# Mutational analysis of a minibinder against CheX

The target is the chemotaxis protein CheX from Planctomycetota, possibly a single domain of it.

Target sequence: MSTMTIPDHVIPLPGDPRLAHALVAAVEDALSMCGARARLVGITAVPTHEPGTITGVLGVHGKATGFLIFNVCEPVAKALTSGFLQEKVDTLNSHVVDTVGELTNLVAGGLKKRVADTPWAFQSVTVPSVIIGHNYQIAYAKGITYLAATFEQENAEALFLDQRLFQAAVSLIRV

Starting binder sequence: MSVEIKVKKISEDEIEVEIKGEDVEVYKRLHDFMPIEIYVDDDELVEIVKEGKKWRIYYNGELVKEVS

Structure prediction before any mutation:
């Protein structure tokens, strides 16, 4: 059972519900380290354009093998970094890069423990890489399981929705 | 090639890659444990991998940068 932040209206989940619930719960745990709250906006099993410009990515290996991403828009990245460090960060600097990497690790760790008794189990993760930019898109192989959960940061200062979004996704093959 | 690619080796396990073009600018801080594939400008594929002790960057399948 996920946290109270999951919408009351249960929409049929794409893909394996065990993976979807585990991913959502892992994100919520990682956000707690930043003192942040978010609401789930949607879940998709088809790769779409990432909502933000900053992406943490790491590999996972085990029964399920592939990679995990944590993608954030810049205003959310700064807000999460500020919460994580407990100091105001209002510029895109190395603290933001390091925090996005650490949050990617935390999501991976939370996912790992929650999928351990499922076909999606993995045993190891890599050190995350961080990508910052515009007009790029992560390449996903066709025919491999993809699942993404998109969130809106609560109590965000940004006016527009696209400045409040972030996403966690996995691209996995079961071996 | 429609983009300029610059590579800086930070350590044995880490490089920085800058990809810059008319409609794209990407900065990557990469560790050697995972190959990275991204599309830039919608359909131009950049692949960044470590092969042995060398980092190699391919643009649409063609090797364009190599650092060791």
């Amino acid at each position: 059972m996920s946290t109270m932040t999951i919408p009351d209206h249960v929409i049929p989940l794409p893909g394996d519900p065990r993976l979807a619930h585990a991913l959502v719960a892992a994100v919520e745990d990682a956000l707690s380290m930043c003192g942040a709250r978010a609401r789930l906006v949607g879940i998709t099993a088809v790769p779409t354009h990432e909502p933000g410009t900053i992406t943490g990515v790491l590999g996972v290996h085990g029964k399920a093998t592939g990679f995990l991403i944590f993608n954030v828009c810049e205003p959310v990245a700064k807000a999460l970094t500020s919460g994580f460090l407990q100091e105001k960060v209002d510029t895109l600097n190395s603290h933001v890069v390091d925090t996005v990497g650490e949050l990617t690790n935390l999501v991976a760790g939370g996912l790992k423990k929650r999928v351990a008794d499922t076909p999606w189990a993995f045993q190891s993760v890599t050190v995350p890489s961080v990508i910052i930019g515009h007009n790029y898109q992560i390449a996903y192989a066709k025919g491999i399981t993809y699942l993404a959960a998109t969130f809106e940061q609560e109590n965000a200062e940004a006016l527009f929705l696209d400045q409040r979004l972030f996403q966690a996704a996995v691209s996995l093959i079961r071996v | 090639m429609s983009v300029e690619i610059k590579v800086k080796k930070i350590s044995e396990d880490e490089i920085e890659v800058e990809i810059k073009g008319e409609d794209v600018e990407v900065y990557k801080r990469l560790h050697d444990f995972m190959p990275i594939e991204i599309y830039v400008d919608d359909d131009e594929l950049v692949e960044i991998v470590k092969e042995g002790k060398k980092w190699r960057i391919y643009y649409n399948g063609e090797l364009v940068k190599e650092v060791s």

All structures, and all gains, losses and neutral effects described here, are computational estimates rather than measurements.

## Binder strands 3 and 4 and the loop between them

The first variant changes M to L at position 34, Y to W at 39 and D to E at 41. M34 lies in a loop against target V57, L58 and F67. Y39, on strand 4, pairs its backbone with target Q137 and rests on A139, while loop residue D41 pairs with target N135. The predicted verdict is strongly detrimental. No reliable bound arrangement emerges, and the loss cannot be assigned to one mutation.

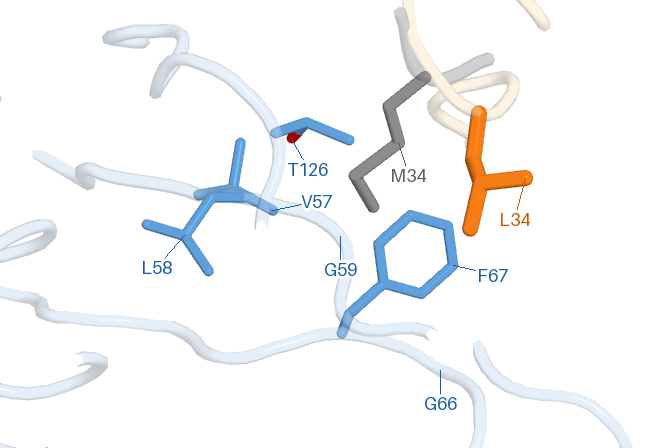
M to L at position 34 near target V57, L58 and F67, with the old side chain gray, the new one orange and target residues blue. Throughout, dashed lines are the polar contacts of just the one model drawn; the description keeps to bonds found in a majority of the models.

The next changes V to L at position 26, M to P at 34 and Y to H at 39. V26, on strand 3, contacts target Y136, and the other two start as above. According to the prediction, the binder becomes much worse at holding the target. Its placement is uncertain, and altering nonpolar contacts at three sites may be more than the interface tolerates.

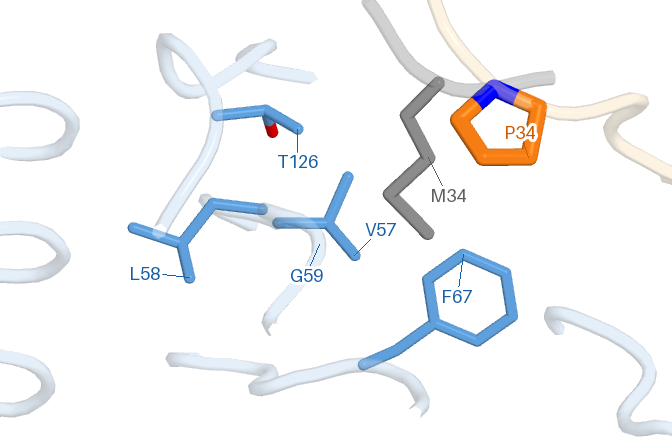
M to P at position 34 with target V57, L58 and F67.

Another variant changes D to N at position 23, H to P at 31 and Y to P at 39. Loop residue D23 hydrogen-bonds to target N135, H31 on strand 3 touches target V127 and bonds to S129, and Y39 pairs with target Q137. The computed effect on binding is a large reduction, with no dependable pose. Proline lacks a backbone NH, so either proline could disrupt strand pairing.

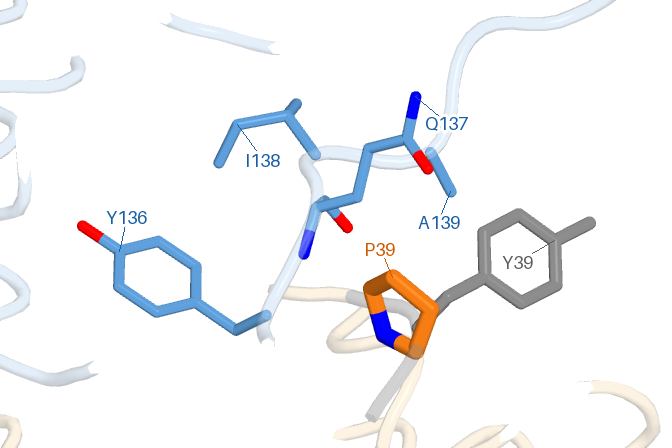
Y to P at position 39, overlaid on the parent's pose beside target Q137 and A139.

K to N at position 28 alters a strand 3 residue that lies against target I131. The predicted verdict is beneficial, and this variant becomes the parent. N28 keeps the same contact, so the contacts alone do not explain the gain. A shorter, uncharged side chain may sit more comfortably beside the nonpolar isoleucine.

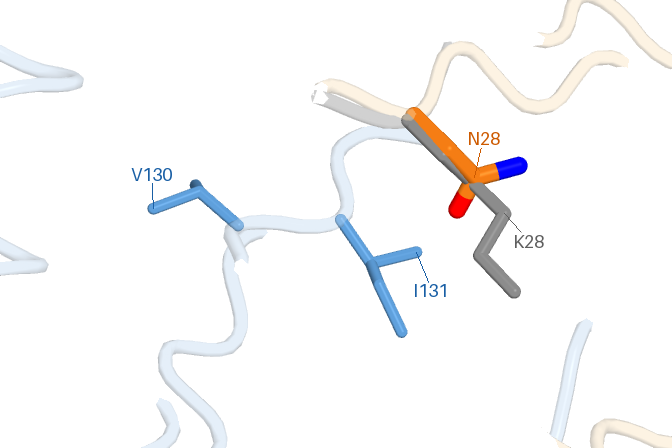
K to N at position 28 with target V130 and I131.

F to Y at position 33 adds a hydroxyl to a loop residue that touches target T126 in this parent. The mutation is predicted to make the binder far worse at holding the target. No credible complex is obtained, leaving the cause unclear.

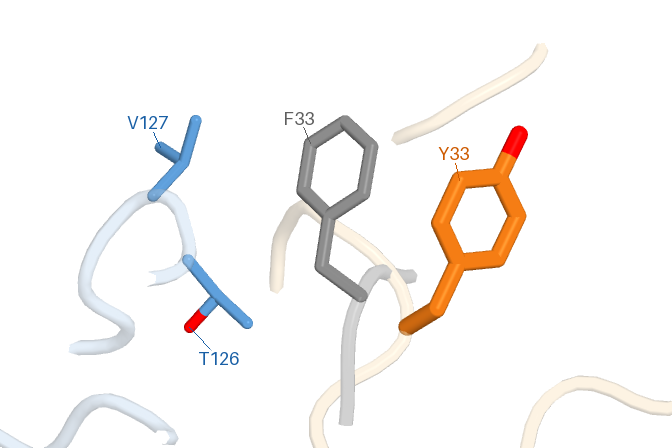
F to Y at position 33, overlaid on the parent's pose near target T126 and V127.

## The binder's body and its contact face

V to I at position 17 enlarges a strand 2 residue with no stable target contact. The modelled effect on binding is a large reduction. I17 also stays clear of the target, so the contacts offer no explanation.

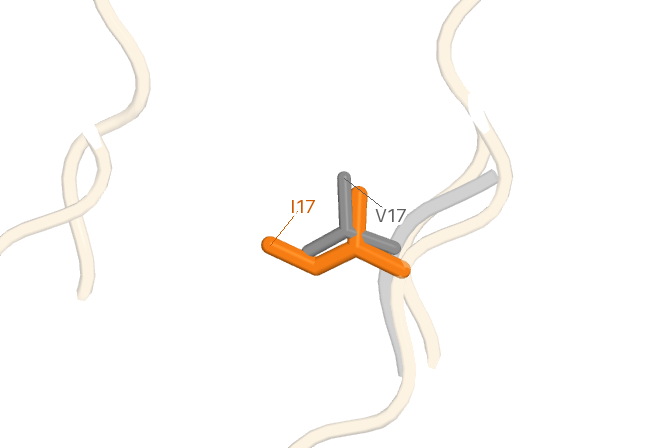
V to I at position 17, with no target residue close enough to draw.

I to G at position 38 removes a strand 4 side chain that lies against target Y136 and I138. The predicted verdict is strongly detrimental, and the binder has no well-defined placement. Glycine probably leaves this nonpolar patch uncovered and loosens the strand.

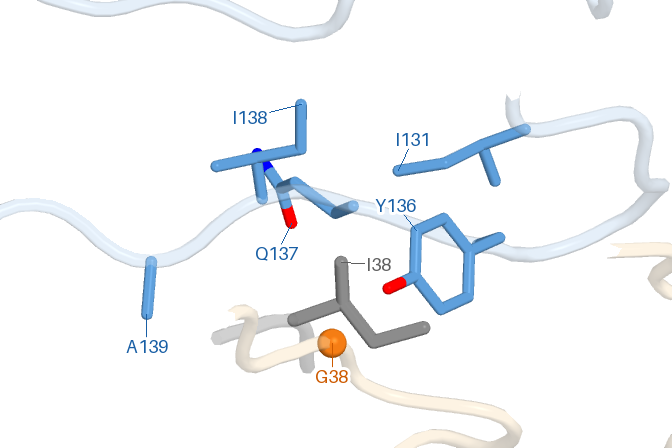
I to G at position 38 with target I131, Y136 and I138.

I to D at position 38 puts a carboxylate in place of the same contact with target Y136 and I138. According to the prediction, the binder holds the target far less well. The pose is again unresolved, plausibly because burying a charge among nonpolar side chains is costly.

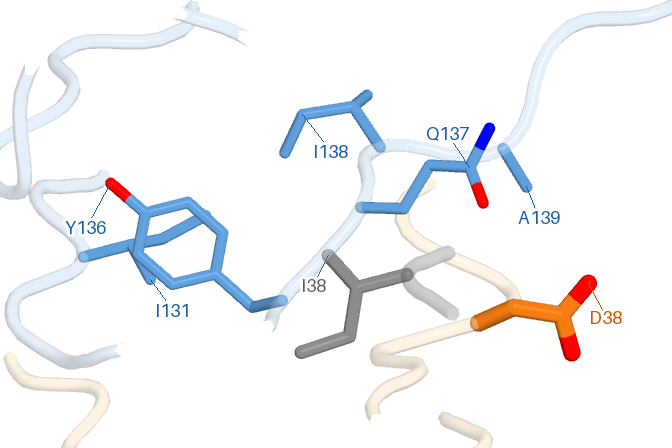
I to D at position 38 with target I131, Y136 and I138.

The next variant changes D to N at position 13, V to I at 17 and F to Y at 33. Loop residue D13 and V17 have no lasting target contacts, while F33 touches target T126. The computed effect on binding is a reduction. N13 and I17 remain off the interface, and Y33 contacts target T126 and V127. The loss is milder than with either I17 or Y33 alone, so these effects do not simply add, and tyrosine can evidently be accommodated.

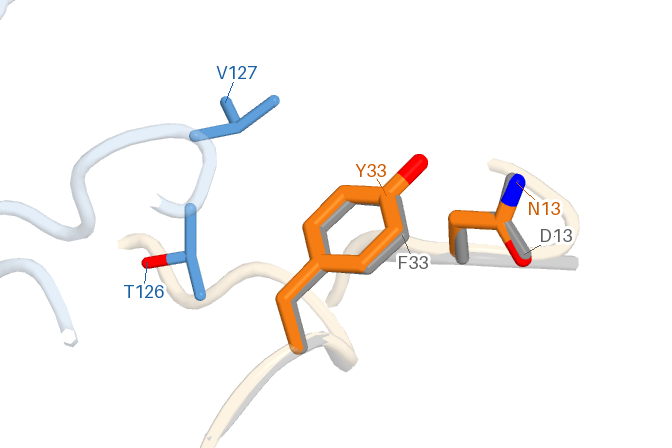
F to Y at position 33 and D to N at 13, with target T126 and V127.

## Backbone pairing along the target's strands

Y to Q at position 27 changes a strand 3 residue whose backbone pairs with target I132. The predicted verdict is strongly detrimental, with no trustworthy pose. Glutamine can form the same backbone bonds, so the aromatic ring may help to keep the strand in position.

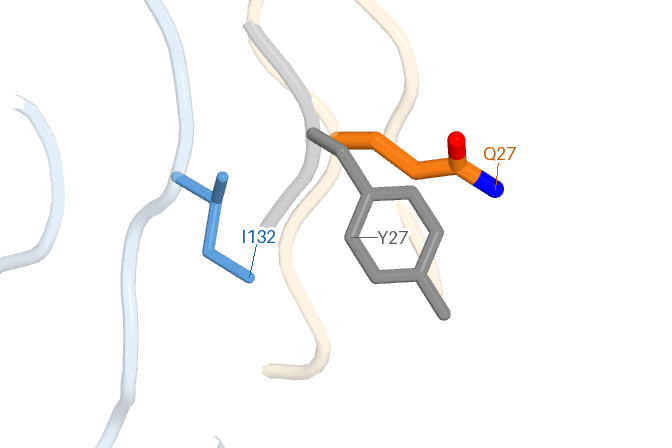
Y to Q at position 27, overlaid on the parent's pose beside target I132.

A further variant changes D to Q at position 23, H to L at 31 and Y to F at 39. In this parent, D23 bonds to target H134 and N135, H31 engages target V127 and S129, and Y39 meets target Q137 and A139. The binder is predicted to be much worse at holding the target. No settled complex results, and the individual contributions cannot be separated.

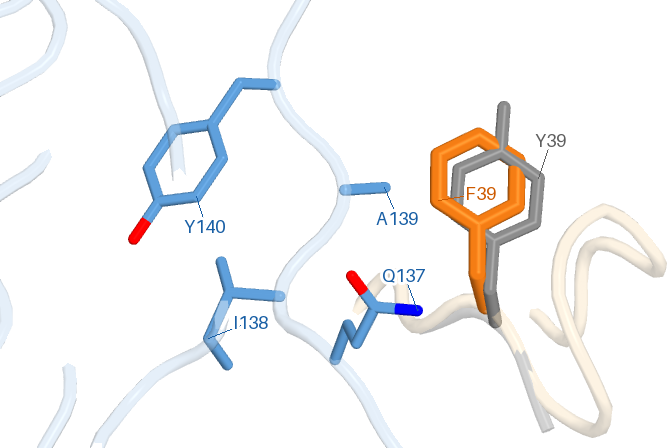
Y to F at position 39 with target Q137, I138 and A139.

The next changes V to A at position 24, F to R at 33 and I to V at 38. V24, on strand 3, touches target N135, F33 touches target T126, and I38 covers target Y136 and I138. The computed effect on binding is about neutral, and the parent is retained. A24 and R33 keep their predecessors' partners, while V38 contacts only target I138. Unlike glycine or aspartate, valine preserves a branched, nonpolar side chain, which probably explains its tolerance.

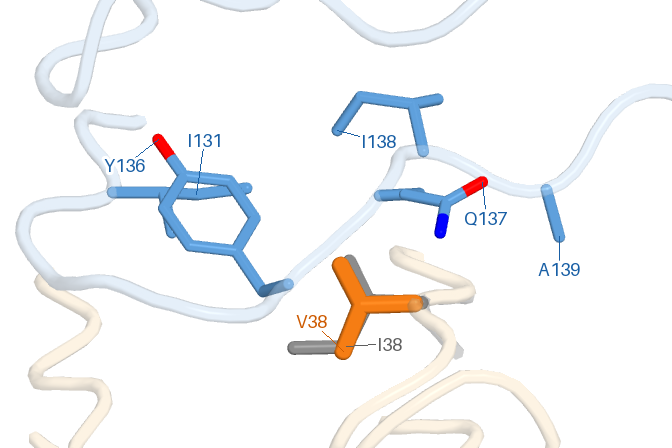
I to V at position 38 with target Y136 and I138.

Another changes E to I at position 25, Y to K at 27 and Y to F at 39. Their backbones pair with target H134, I132 and Q137, respectively. The predicted verdict is strongly detrimental. F39 keeps its contacts, but strand 3 slips by two residues: I25 now pairs with target I132 and K27 with V130. Binder V26 moves from target Y136 to I131, and D23 and V24 lose target N135. This shift likely underlies the loss and suggests that side chains help set the pairing register.

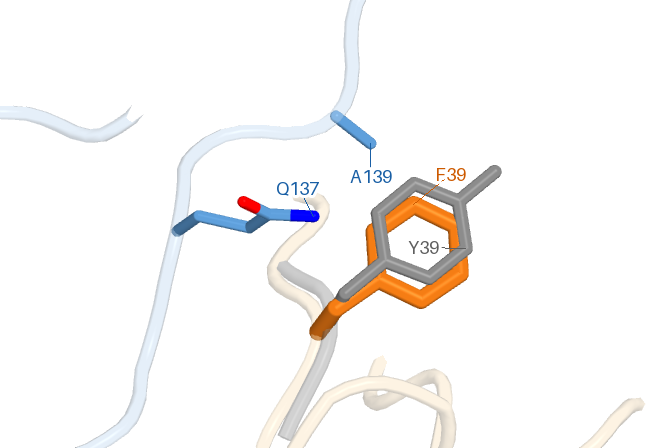
Y to F at position 39 with target Q137 and A139.

The following variant changes H to F at position 31, V to L at 40 and D to K at 41. H31 engages target V127 and S129, V40 on strand 4 grazes target N135 and Y136, and D41 pairs with N135. According to the prediction, the binder's hold becomes far weaker. No clear pose remains, and either the added bulk or the charge reversal could contribute.

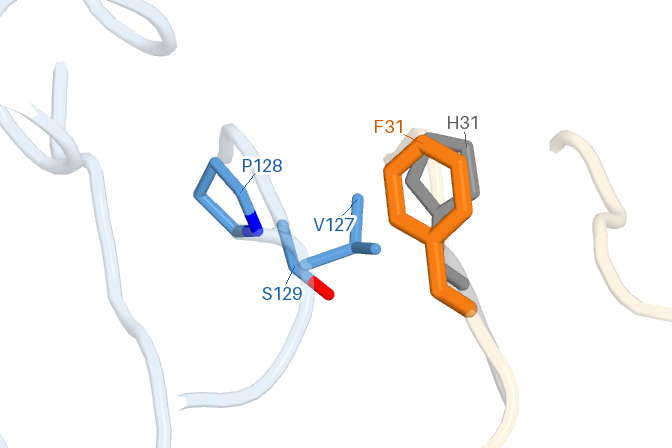
H to F at position 31 with target V127, P128 and S129.

E to I at position 37 alters a strand 4 residue whose backbone pairs with target A139. The modelled effect on binding is a large reduction, and the binder cannot be placed reliably. Isoleucine generally suits strands, so the backbone contact does not account for this result.

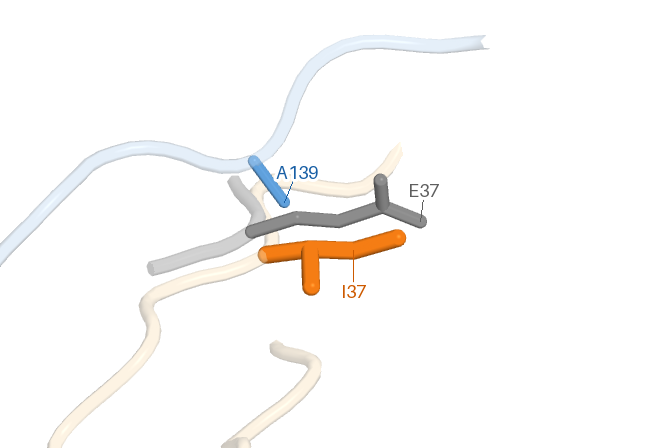
E to I at position 37 beside target A139.

## Side chains around target I131 and the neighboring surface

The next variant changes V to I at positions 3 and 17, and N to I at 28. Loop residue V3 and V17 make no persistent target contact, while N28 lies against target I131. The predicted verdict is strongly beneficial, and all three mutations pass into the new parent. I3 and I17 stay off the interface, I28 contacts target I131, and binder D41 gains a hydrogen bond to target N135. Nonpolar packing between the two isoleucines is a plausible cause, but no variant isolates it. The presence of I17, unfavorable alone in the earlier parent, shows that context matters.

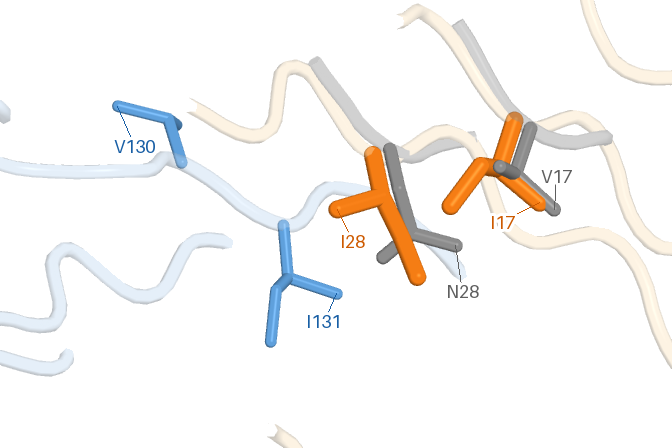
N to I at position 28 and V to I at 17, with target V130 and I131.

From this parent, a variant changes E to Q at position 25, V to Y at 26 and I to Y at 38. E25 pairs with target H134, V26 touches target Y136, and I38 touches target I138. The binder is predicted to hold the target much less well, with no convincing pose. Two large rings may crowd a surface previously covered by compact side chains.

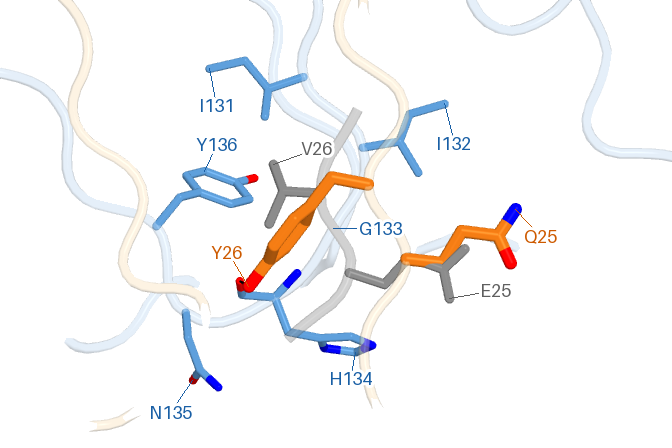
V to Y at position 26 and E to Q at 25, with target H134 and Y136.

Another changes D to G at position 23, M to P at 34 and E to V at 37. D23 bonds to target N135, M34 now only brushes target G66, and E37 pairs with target A139. The computed effect on binding is a reduction. G23 and V37 keep the backbone bonds, V37 also rests on A139, and P34 contacts target L58, G59 and F67. These added contacts do not explain the decline, although losing two acidic side chains or altering loop flexibility might.

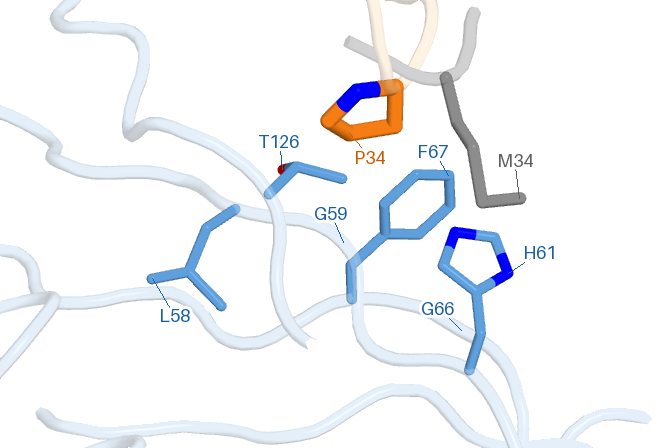
M to P at position 34 with target L58, G59 and F67.

## What the target favors

The best design overall carries I3, I17 and I28. It is predicted to bind far better than the starting design, with a confidently modelled interface.

Final binder sequence: MSIEIKVKKISEDEIEIEIKGEDVEVYIRLHDFMPIEIYVDDDELVEIVKEGKKWRIYYNGELVKEVS

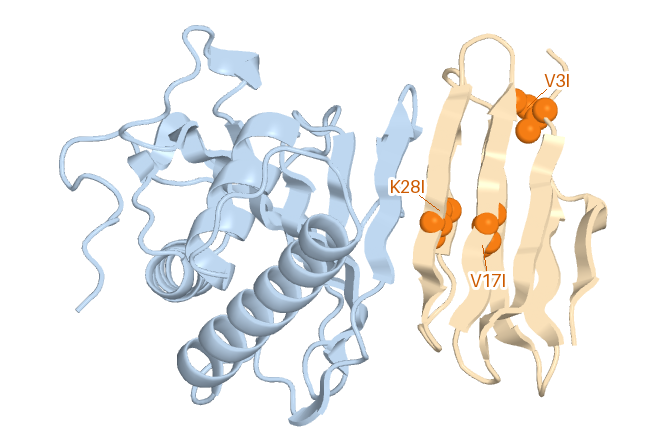
The final complex, with the target pale blue, the binder pale orange and side chains that differ from the start shown as orange spheres.

The predictions favor a binder that pairs two strands with the target in a fixed register. Binder E25, Y27 and R29 pair with target H134, I132 and V130, while binder E37, Y39 and D41 pair with target A139, Q137 and N135. Binder R29 also forms a salt bridge with target D98, though it is never varied. At the margins, binder D23 and V24 meet target N135, H31 engages target V127 and S129, and F33 rests on target V57 and T126.

Between the strands, the predictions favor compact nonpolar side chains: binder V26 against target Y136, I28 and I36 against target I131, and isoleucine or valine at 38 against target I138. Position 28 does better uncharged, and best with isoleucine in the combination tested. Alanine at 24 and arginine at 33 are tolerated alongside V38.

The predictions disfavor glycine or aspartate at 38, glutamine at 27, tyrosine at 33 and isoleucine at 37. Large rings at 26 and 38, prolines in the pairing strands and replacements of H31 or Y39 also accompany predicted losses, but only in combined variants. Even where the listed contact is through the backbone, the predictions generally favor keeping the original side chain.